Client: The target is an ASCH domain-containing protein from Nostocales: MIFSFSLTNKLSEQLNKPNPLLTGAKTVTRRNWSEKHAQQIVCAYQKGNGTHQAWSNMPYVKGAYRMGFVSLTSVPVFEKLANMPEEDVLAEGGLWASKQEFIEFIKMTPNDFVWVVRFKFFN

The starting nanobody, numbered sequentially along its chain, is: QVQLVESGGGLVQAGGSLRLSCAASGALSSFIVMTWFRQAPGKEREFVAAVLIRSGSTTYLPSVKGRFTISRDNAKNTVYLQMSSLKPEDTAVYYCGGILVRRDDEGDEKEYWGQGTQVTVSS

Here is the predicted structure of the unmutated complex.
């Protein structure tokens, strides 16, 4: 499967900060997947296929390139944003000052649910 | 089809002030970040300031911190750069940029850039 990190790349550039995927600081991503897409990733993990391609954008986007790979360190879980640990702000990449700022940034509320994906990046 | 249009540039004496505007043709609240960059002749583009649209959190180039203020007015769909204590080294074309995230397309965000506005600071 393919994971796009286009937002991480663009945001780190816009904020003039090191790219947290490339530094290894980013070890979690929250995705608003459809149930169908999420179950494809969950099923692959349960079968021992937890490594996915990490791309700068979706491959059909002009200039997109493979940055490396992400190996999932746990099965993706569907969790309420209010339950996000504060330390995950750093694990998301540390581009926000707080959990509240992160939730507002992704245009969601504390009552919304997302798929939490924990991983290690390598290239 | 969002457009960003800068205005408010011009010629100003050292120590003077200018306010740059970046007007978005769509709702500013659809953006996650807005950033000012500048480019002087023969130099690389340089980050100046950024604001996270939902939280209002700001980041500044150290050499302009305390002199420049980035702000937003969601009602006018406009981001401002208030520049004070201007110096000849602040002379550049100033560009605004932004990232808009569309939740109906999985992982699809788009960068927008203005055409730039000239700021010239005379001694």
């Amino acid at each position: 499967m393919i994971f796009s990190f286009s937002l991480t790349n663009k945001l780190s550039e816009q904020l003039n900060k090191p790219n947290p995927l490339l530094t290894g600081a980013k070890t979690v991503t929250r995705r608003n997947w459809s149930e169908k897409h999420a179950q494809q990733i969950v099923c692959a993990y349960q079968k021992g296929n937890g490594t996915h391609q990490a791309w700068s954008n979706m491959p059909y986007v002009k200039g997109a390139y493979r940055m490396g790979f992400v190996s999932l360190t746990s099965v993706p879980v569907f969790e309420k944003l209010a339950n996000m640990p504060e330390e995950d702000v750093l694990a998301e990449g540390g581009l926000w000052a707080s959990k509240q700022e992160f939730i507002e940034f992704i245009k969601m509320t504390p009552n919304d649910f997302v798929w939490v994906v924990r991983f290690k990046f390598f290239n | 089809q969002v457009q960003l249009v800068e205005s408010g540039g011009g010629l100003v004496q050292a120590g003077g002030s200018l306010r740059l505007s970046c007007a978005a043709s769509g709702a500013l609240s659809s953006f996650i970040v807005m950033t000012w960059f500048r480019q002087a002749p023969g130099k690389e583009r340089e980050f100046v300031a950024a604001v996270l649209i939902r939280s209002g959190s700001t980041t500044y180039l150290p050499s302009v911190k305390g002199r420049f203020t980035i702000s937003r007015d969601n009602a006018k769909n406009t981001v401002y750069l208030q520049m004070s204590s201007l110096k000849p080294e602040d002379t550049a074309v100033y560009y605004c940029g932004g990232i808009l995230v569309r939740r109906d397309d999985e992982g699809d965000e788009k960068e927008y850039w203005g055409q730039g506005t000239q700021v010239t600071v005379s001694s």

Consultant: All structures and binding effects here are computed, and none is measured.

Client: What does L52F in the binder's CDR2 do?

Consultant: It is predicted to impair binding severely. Leu52 rests against target Leu15 and Glu101, and with phenylalanine no reliable binding arrangement emerges. The ring may be too bulky here, and leucine stays.

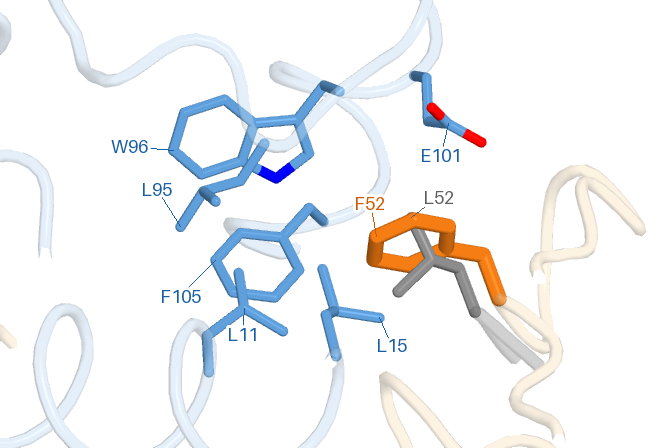
L52F, with the old side chain gray, the new one orange and target residues including Leu15, Glu101 and Phe105 blue. Here and below, any dashes link polar atoms that lie close in one sampled model; the discussion ignores those that don't recur across predictions.

Client: And D104L in CDR3?

Consultant: Predicted affinity is higher, making this the best design so far. Aspartate has no lasting partner, whereas leucine packs against target Arg30, Ile106 and Met108, probably burying nonpolar surface that suits a carboxylate poorly.

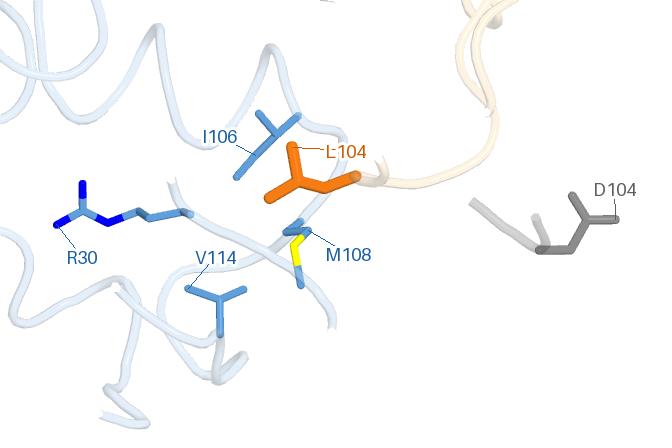
D104L near target Arg30, Ile106 and Met108, with the old binder overlaid on the new pose.

Client: What does adding T59Y in CDR2 do?

Consultant: Predicted binding is about the same, so threonine stays. It only grazes target Leu15 and Lys17, while tyrosine packs against both and hydrogen-bonds to the target's Leu95 backbone. Binder Val101 loses contact with target Leu7, possibly offsetting that.

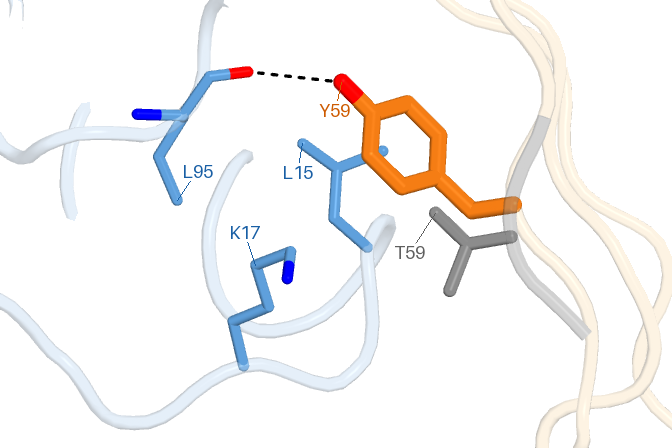
T59Y beside target Leu15, Lys17 and Leu95.

Client: Suppose T59Y comes with G97D, G107F and E109W?

Consultant: Together they are predicted to improve binding, and all four carry forward. Tyr59 repeats its contacts, and Asp97 hydrogen-bonds to target Gln14. Phe107 trades glycine's backbone hydrogen bond with target Ser6 for packing against target Met58. Trp109 gives up a salt bridge to target Lys10 but still covers target Ser6, Leu7 and Lys10. The aromatic rings may bury more surface, though no single mutation can take the credit.

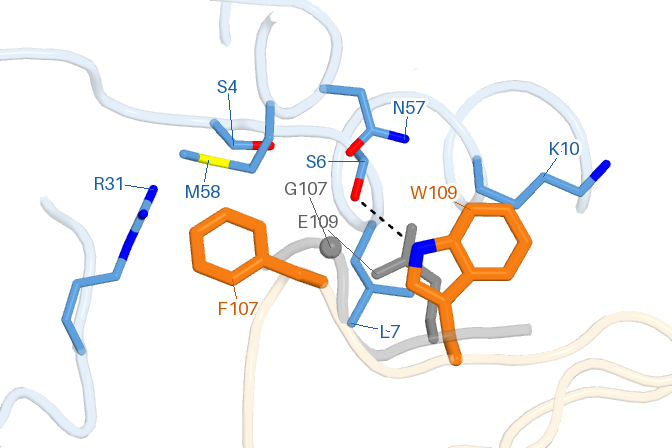
E109W and G107F with target Ser6, Leu7, Lys10 and Met58.

Client: How does V101L in CDR3 fare?

Consultant: Predicted affinity is higher, and leucine is kept. The backbone hydrogen bond to target Lys107 survives, and the longer side chain reaches target Ile106. Binder Leu52 also gains contact with target Phe105, suggesting a snugger fit across this nonpolar patch.

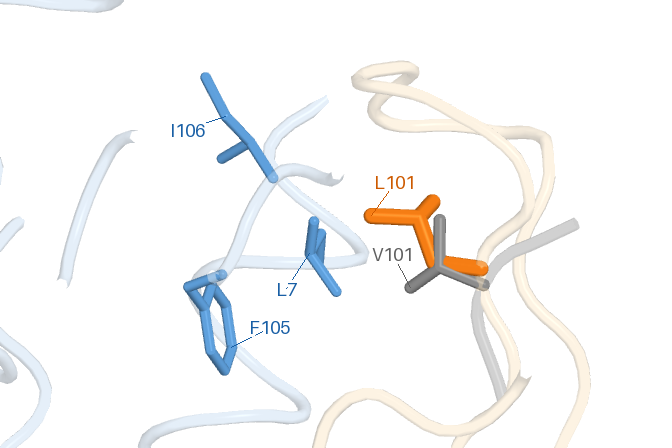
V101L near target Leu7, Phe105 and Ile106.

Client: What about a round with Y59T, I99V, L104G and W109E?

Consultant: Predicted affinity is far lower, so the set is dropped. Val99 keeps isoleucine's contacts, but Thr59 only brushes target Leu15 and Lys17, and Glu109 lacks tryptophan's packing with target Leu7 and Lys10. Gly104 has no side chain to lay against target Arg30, Arg31, Ile106 and Met108. The combined loss of packing is a likely cause.

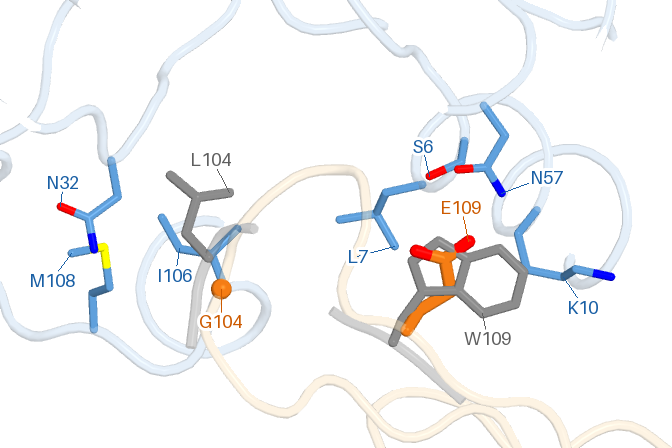
W109E and L104G with target Leu7, Lys10, Ile106 and Met108.

Client: And F31W in CDR1?

Consultant: It is predicted to impair binding, so Phe31 stays. Neither ring touches the target consistently, and the contacts do not explain the result.

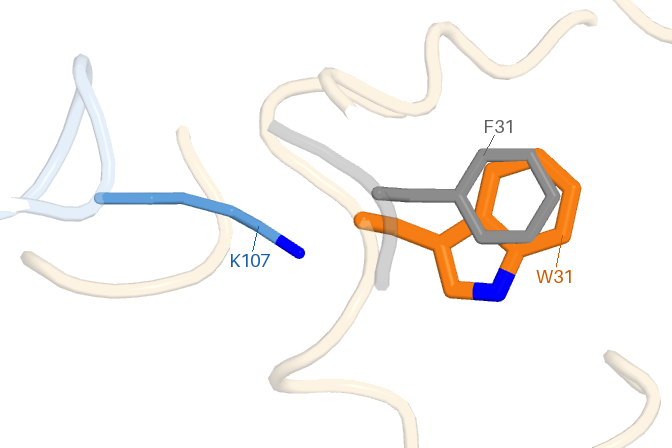
F31W with target Lys107.

Client: What happens with A50Y and L52D in CDR2?

Consultant: The pair is predicted to impair binding greatly and is discarded. No dependable complex emerges. Ala50 lightly touches target Gln14 and Leu15, so tyrosine may crowd them. Aspartate would replace leucine's packing against target Leu15 and Phe105 with a negative charge near target Glu101. Either could be responsible.

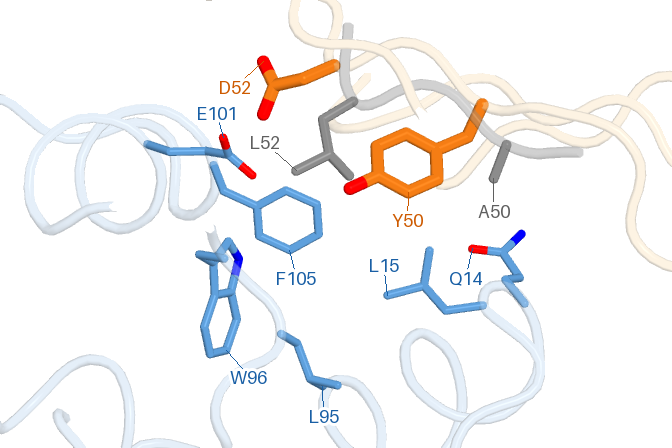
L52D and A50Y near target Gln14, Leu15, Glu101 and Phe105.

Client: And S30N with I99R?

Consultant: Predicted affinity is much lower, and neither is kept. Ser30 bonds through its backbone to target Lys107, and Ile99 lies against target Lys10 and Gln14. The variant cannot be placed with confidence, so repulsion between Arg99 and that Lys10 is only a possibility.

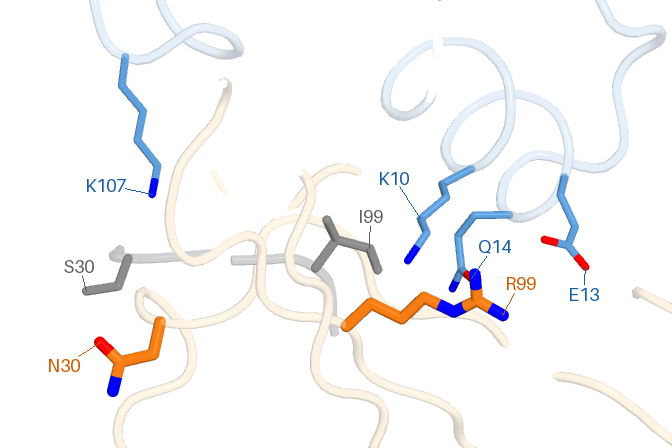
I99R and S30N with target Lys10, Gln14 and Lys107.

Client: How about I99F with L104R?

Consultant: These are predicted to impair binding heavily, and both are dropped. Arg104 forms a salt bridge with target Asp112 but loses leucine's packing. Phe99 reaches target Leu7 and Phe105 and leaves target Gln14, while binder Leu52 loses target Leu15 and Phe105. The new contacts apparently cannot repay the disrupted packing.

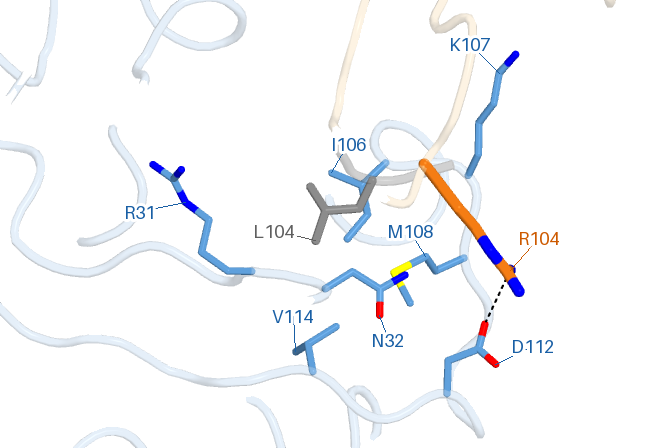
L104R near target Ile106, Met108 and Asp112.

Client: What does L104M do alone?

Consultant: It leaves predicted affinity essentially unchanged, so leucine stays. Methionine meets the same target residues, Arg30, Arg31, Ile106 and Met108, as one might expect from a similarly sized nonpolar side chain.

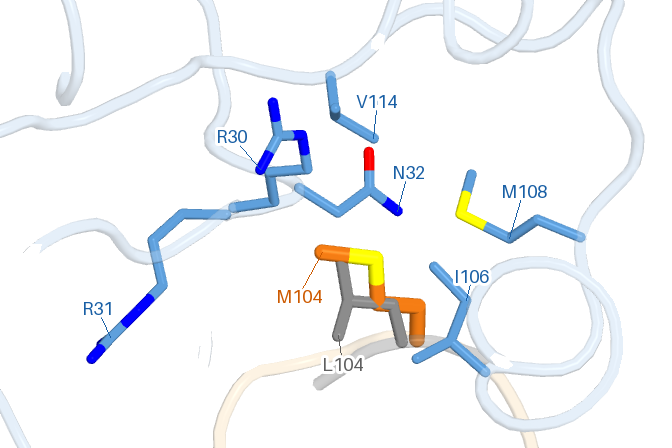
L104M beside target Arg30, Arg31, Ile106 and Met108.

Client: And S29D, S30D, D97Y and W109E together?

Consultant: Predicted affinity is far lower, and none carries forward. Tyr97 packs against target Gln14, which Asp97 by now only skims, and Glu109 keeps tryptophan's partners while adding a salt bridge to target Lys10. Positions 29 and 30 meet target Lys107 as before. These contacts do not explain the drop, though stripping water from the added carboxylates could be costly.

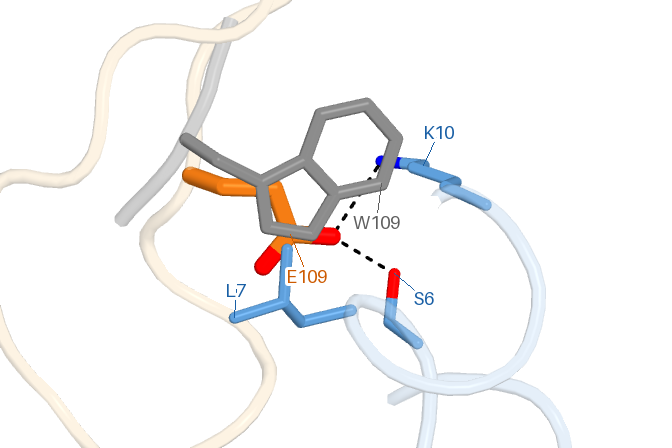
W109E with target Ser6, Leu7 and Lys10.

Client: What comes of I32A with Y59F?

Consultant: They are predicted to improve binding, giving the best design so far. Ala32 in CDR1 keeps contact with target Phe105 but loses target Lys107. Phe59 still packs against target Leu15 and Lys17, without the hydroxyl that bonds to target Leu95. Binder Leu101 shifts from target Ile106 to Leu7 and Phe105, perhaps using room left by alanine, though the two mutations' effects cannot be separated.

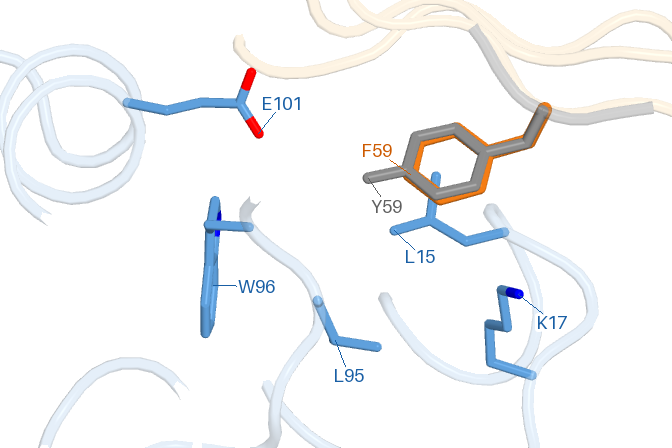
Y59F beside target Leu15, Lys17 and Leu95.

Client: And S55R in CDR2?

Consultant: Predicted affinity is lower, so serine stays. Arginine gains a hydrogen bond to target Gln100 and a salt bridge with target Glu104, but sacrifices serine's hydrogen bond to target Glu101. That compact bond may be worth more than contacts that require pinning down a long, flexible side chain.

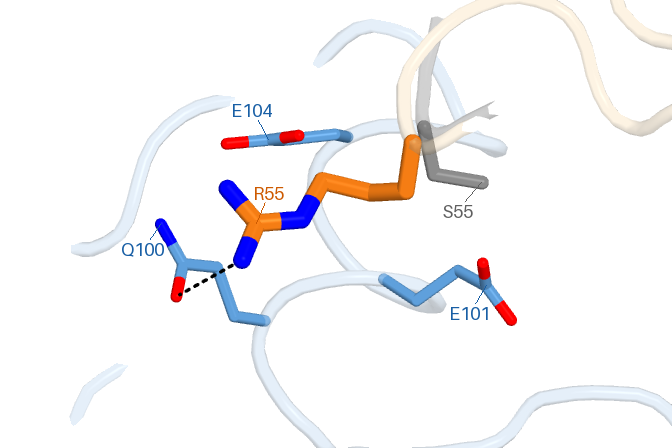
S55R with target Gln100, Glu101 and Glu104.

Client: How does L104F compare?

Consultant: Predicted binding holds about level, and leucine is retained. The ring keeps packing against target Arg30, Ile106, Met108 and Val114, though contact with target Arg31 and a backbone hydrogen bond to that Ile106 disappear. This patch seems to accept several nonpolar shapes.

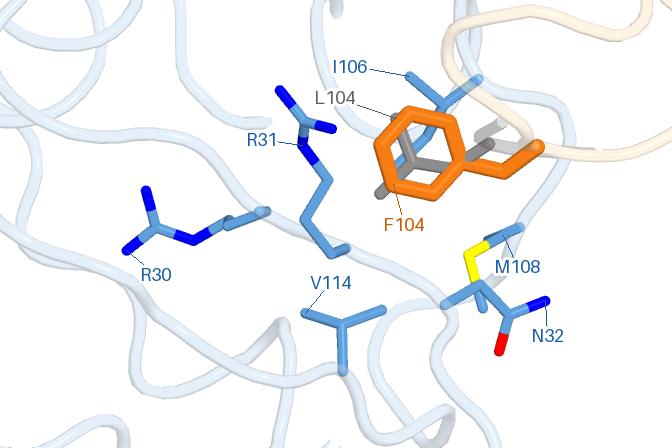
L104F near target Arg30, Ile106, Met108 and Val114.

Client: What about S57D in CDR2?

Consultant: The mutation is predicted to impair binding and is set aside. Serine hydrogen-bonds to target Glu101. Aspartate loses that bond and puts like charges side by side, where they probably repel.

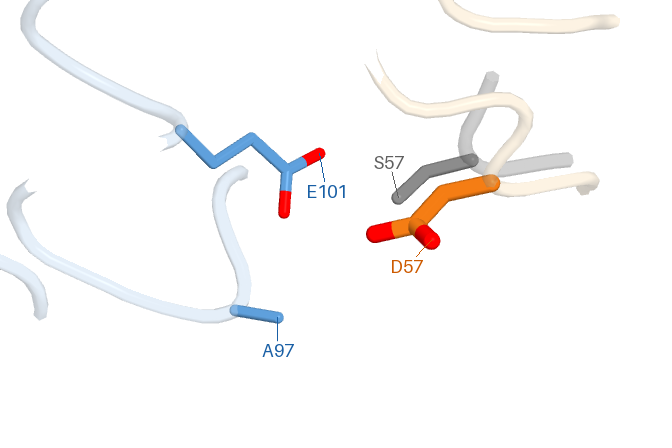
S57D beside target Ala97 and Glu101.

Client: And a round combining A32L, L52E, I99T and E106Q?

Consultant: Predicted affinity is far lower, with no trustworthy bound structure, so all four are dropped. Leu32 might crowd target Phe105, Glu52 might repel target Glu101, and Thr99 offers less nonpolar surface to target Lys10 and Gln14. Gln106 could disturb glutamate's hydrogen bonds with target Ser6, Leu7 and Thr8. The blame cannot be apportioned.

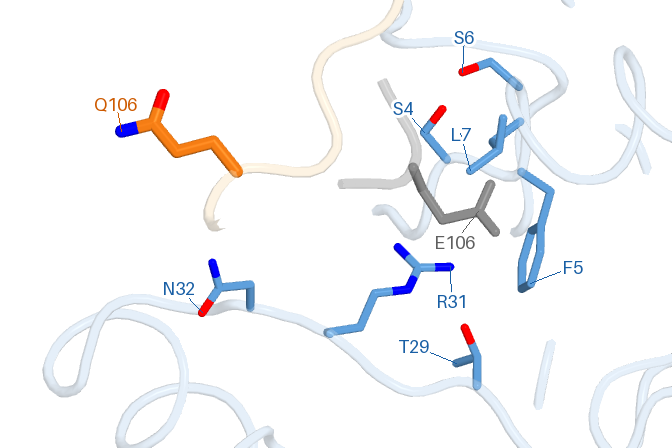
E106Q near target Phe5, Ser6, Leu7 and Arg31, with the variant overlaid on the earlier design's pose.

Client: Which design is best overall?

Consultant: The one carrying I32A, T59F, G97D, V101L, D104L, G107F and E109W. Its predicted affinity is far higher than the starting nanobody's, and its interface is modelled with confidence. Its sequence is: QVQLVESGGGLVQAGGSLRLSCAASGALSSFAVMTWFRQAPGKEREFVAAVLIRSGSTFYLPSVKGRFTISRDNAKNTVYLQMSSLKPEDTAVYYCDGILLRRLDEFDWKEYWGQGTQVTVSS

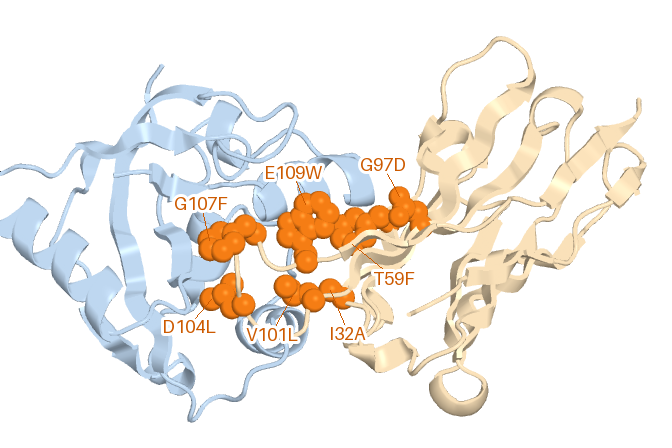
The final complex, with the target pale blue, the binder pale orange and the changed side chains as orange spheres.

Client: So what does this target want from a binder?

Consultant: The predictions favor nonpolar packing supported by well-placed hydrogen bonds. In CDR3, that means leucine, methionine or phenylalanine at 104 against target Arg30, Ile106 and Met108, and leucine at 101 near target Leu7 and Phe105. The best design also sets Ile99, Trp109 and Glu111 around target Lys10, Phe107 against target Met58, and Glu106 along target Ser6 to Thr8, though their individual contributions are unresolved.

In CDR2, the predictions favor Leu52 against target Leu15 and Phe105, and serines at 55 and 57 bonding to target Glu101. Small Ala32 and aromatic Phe59 do well together, while binder Thr35, Phe37 and Phe47 surround target Gln14.

They argue against bulkier rings at binder positions 31 and 52, arginine at 55 and negative charge facing target Glu101. Combinations that replace binder Ile99 or remove the nonpolar side chain at 104 also fare badly, and an extra salt bridge is no guarantee of higher predicted affinity.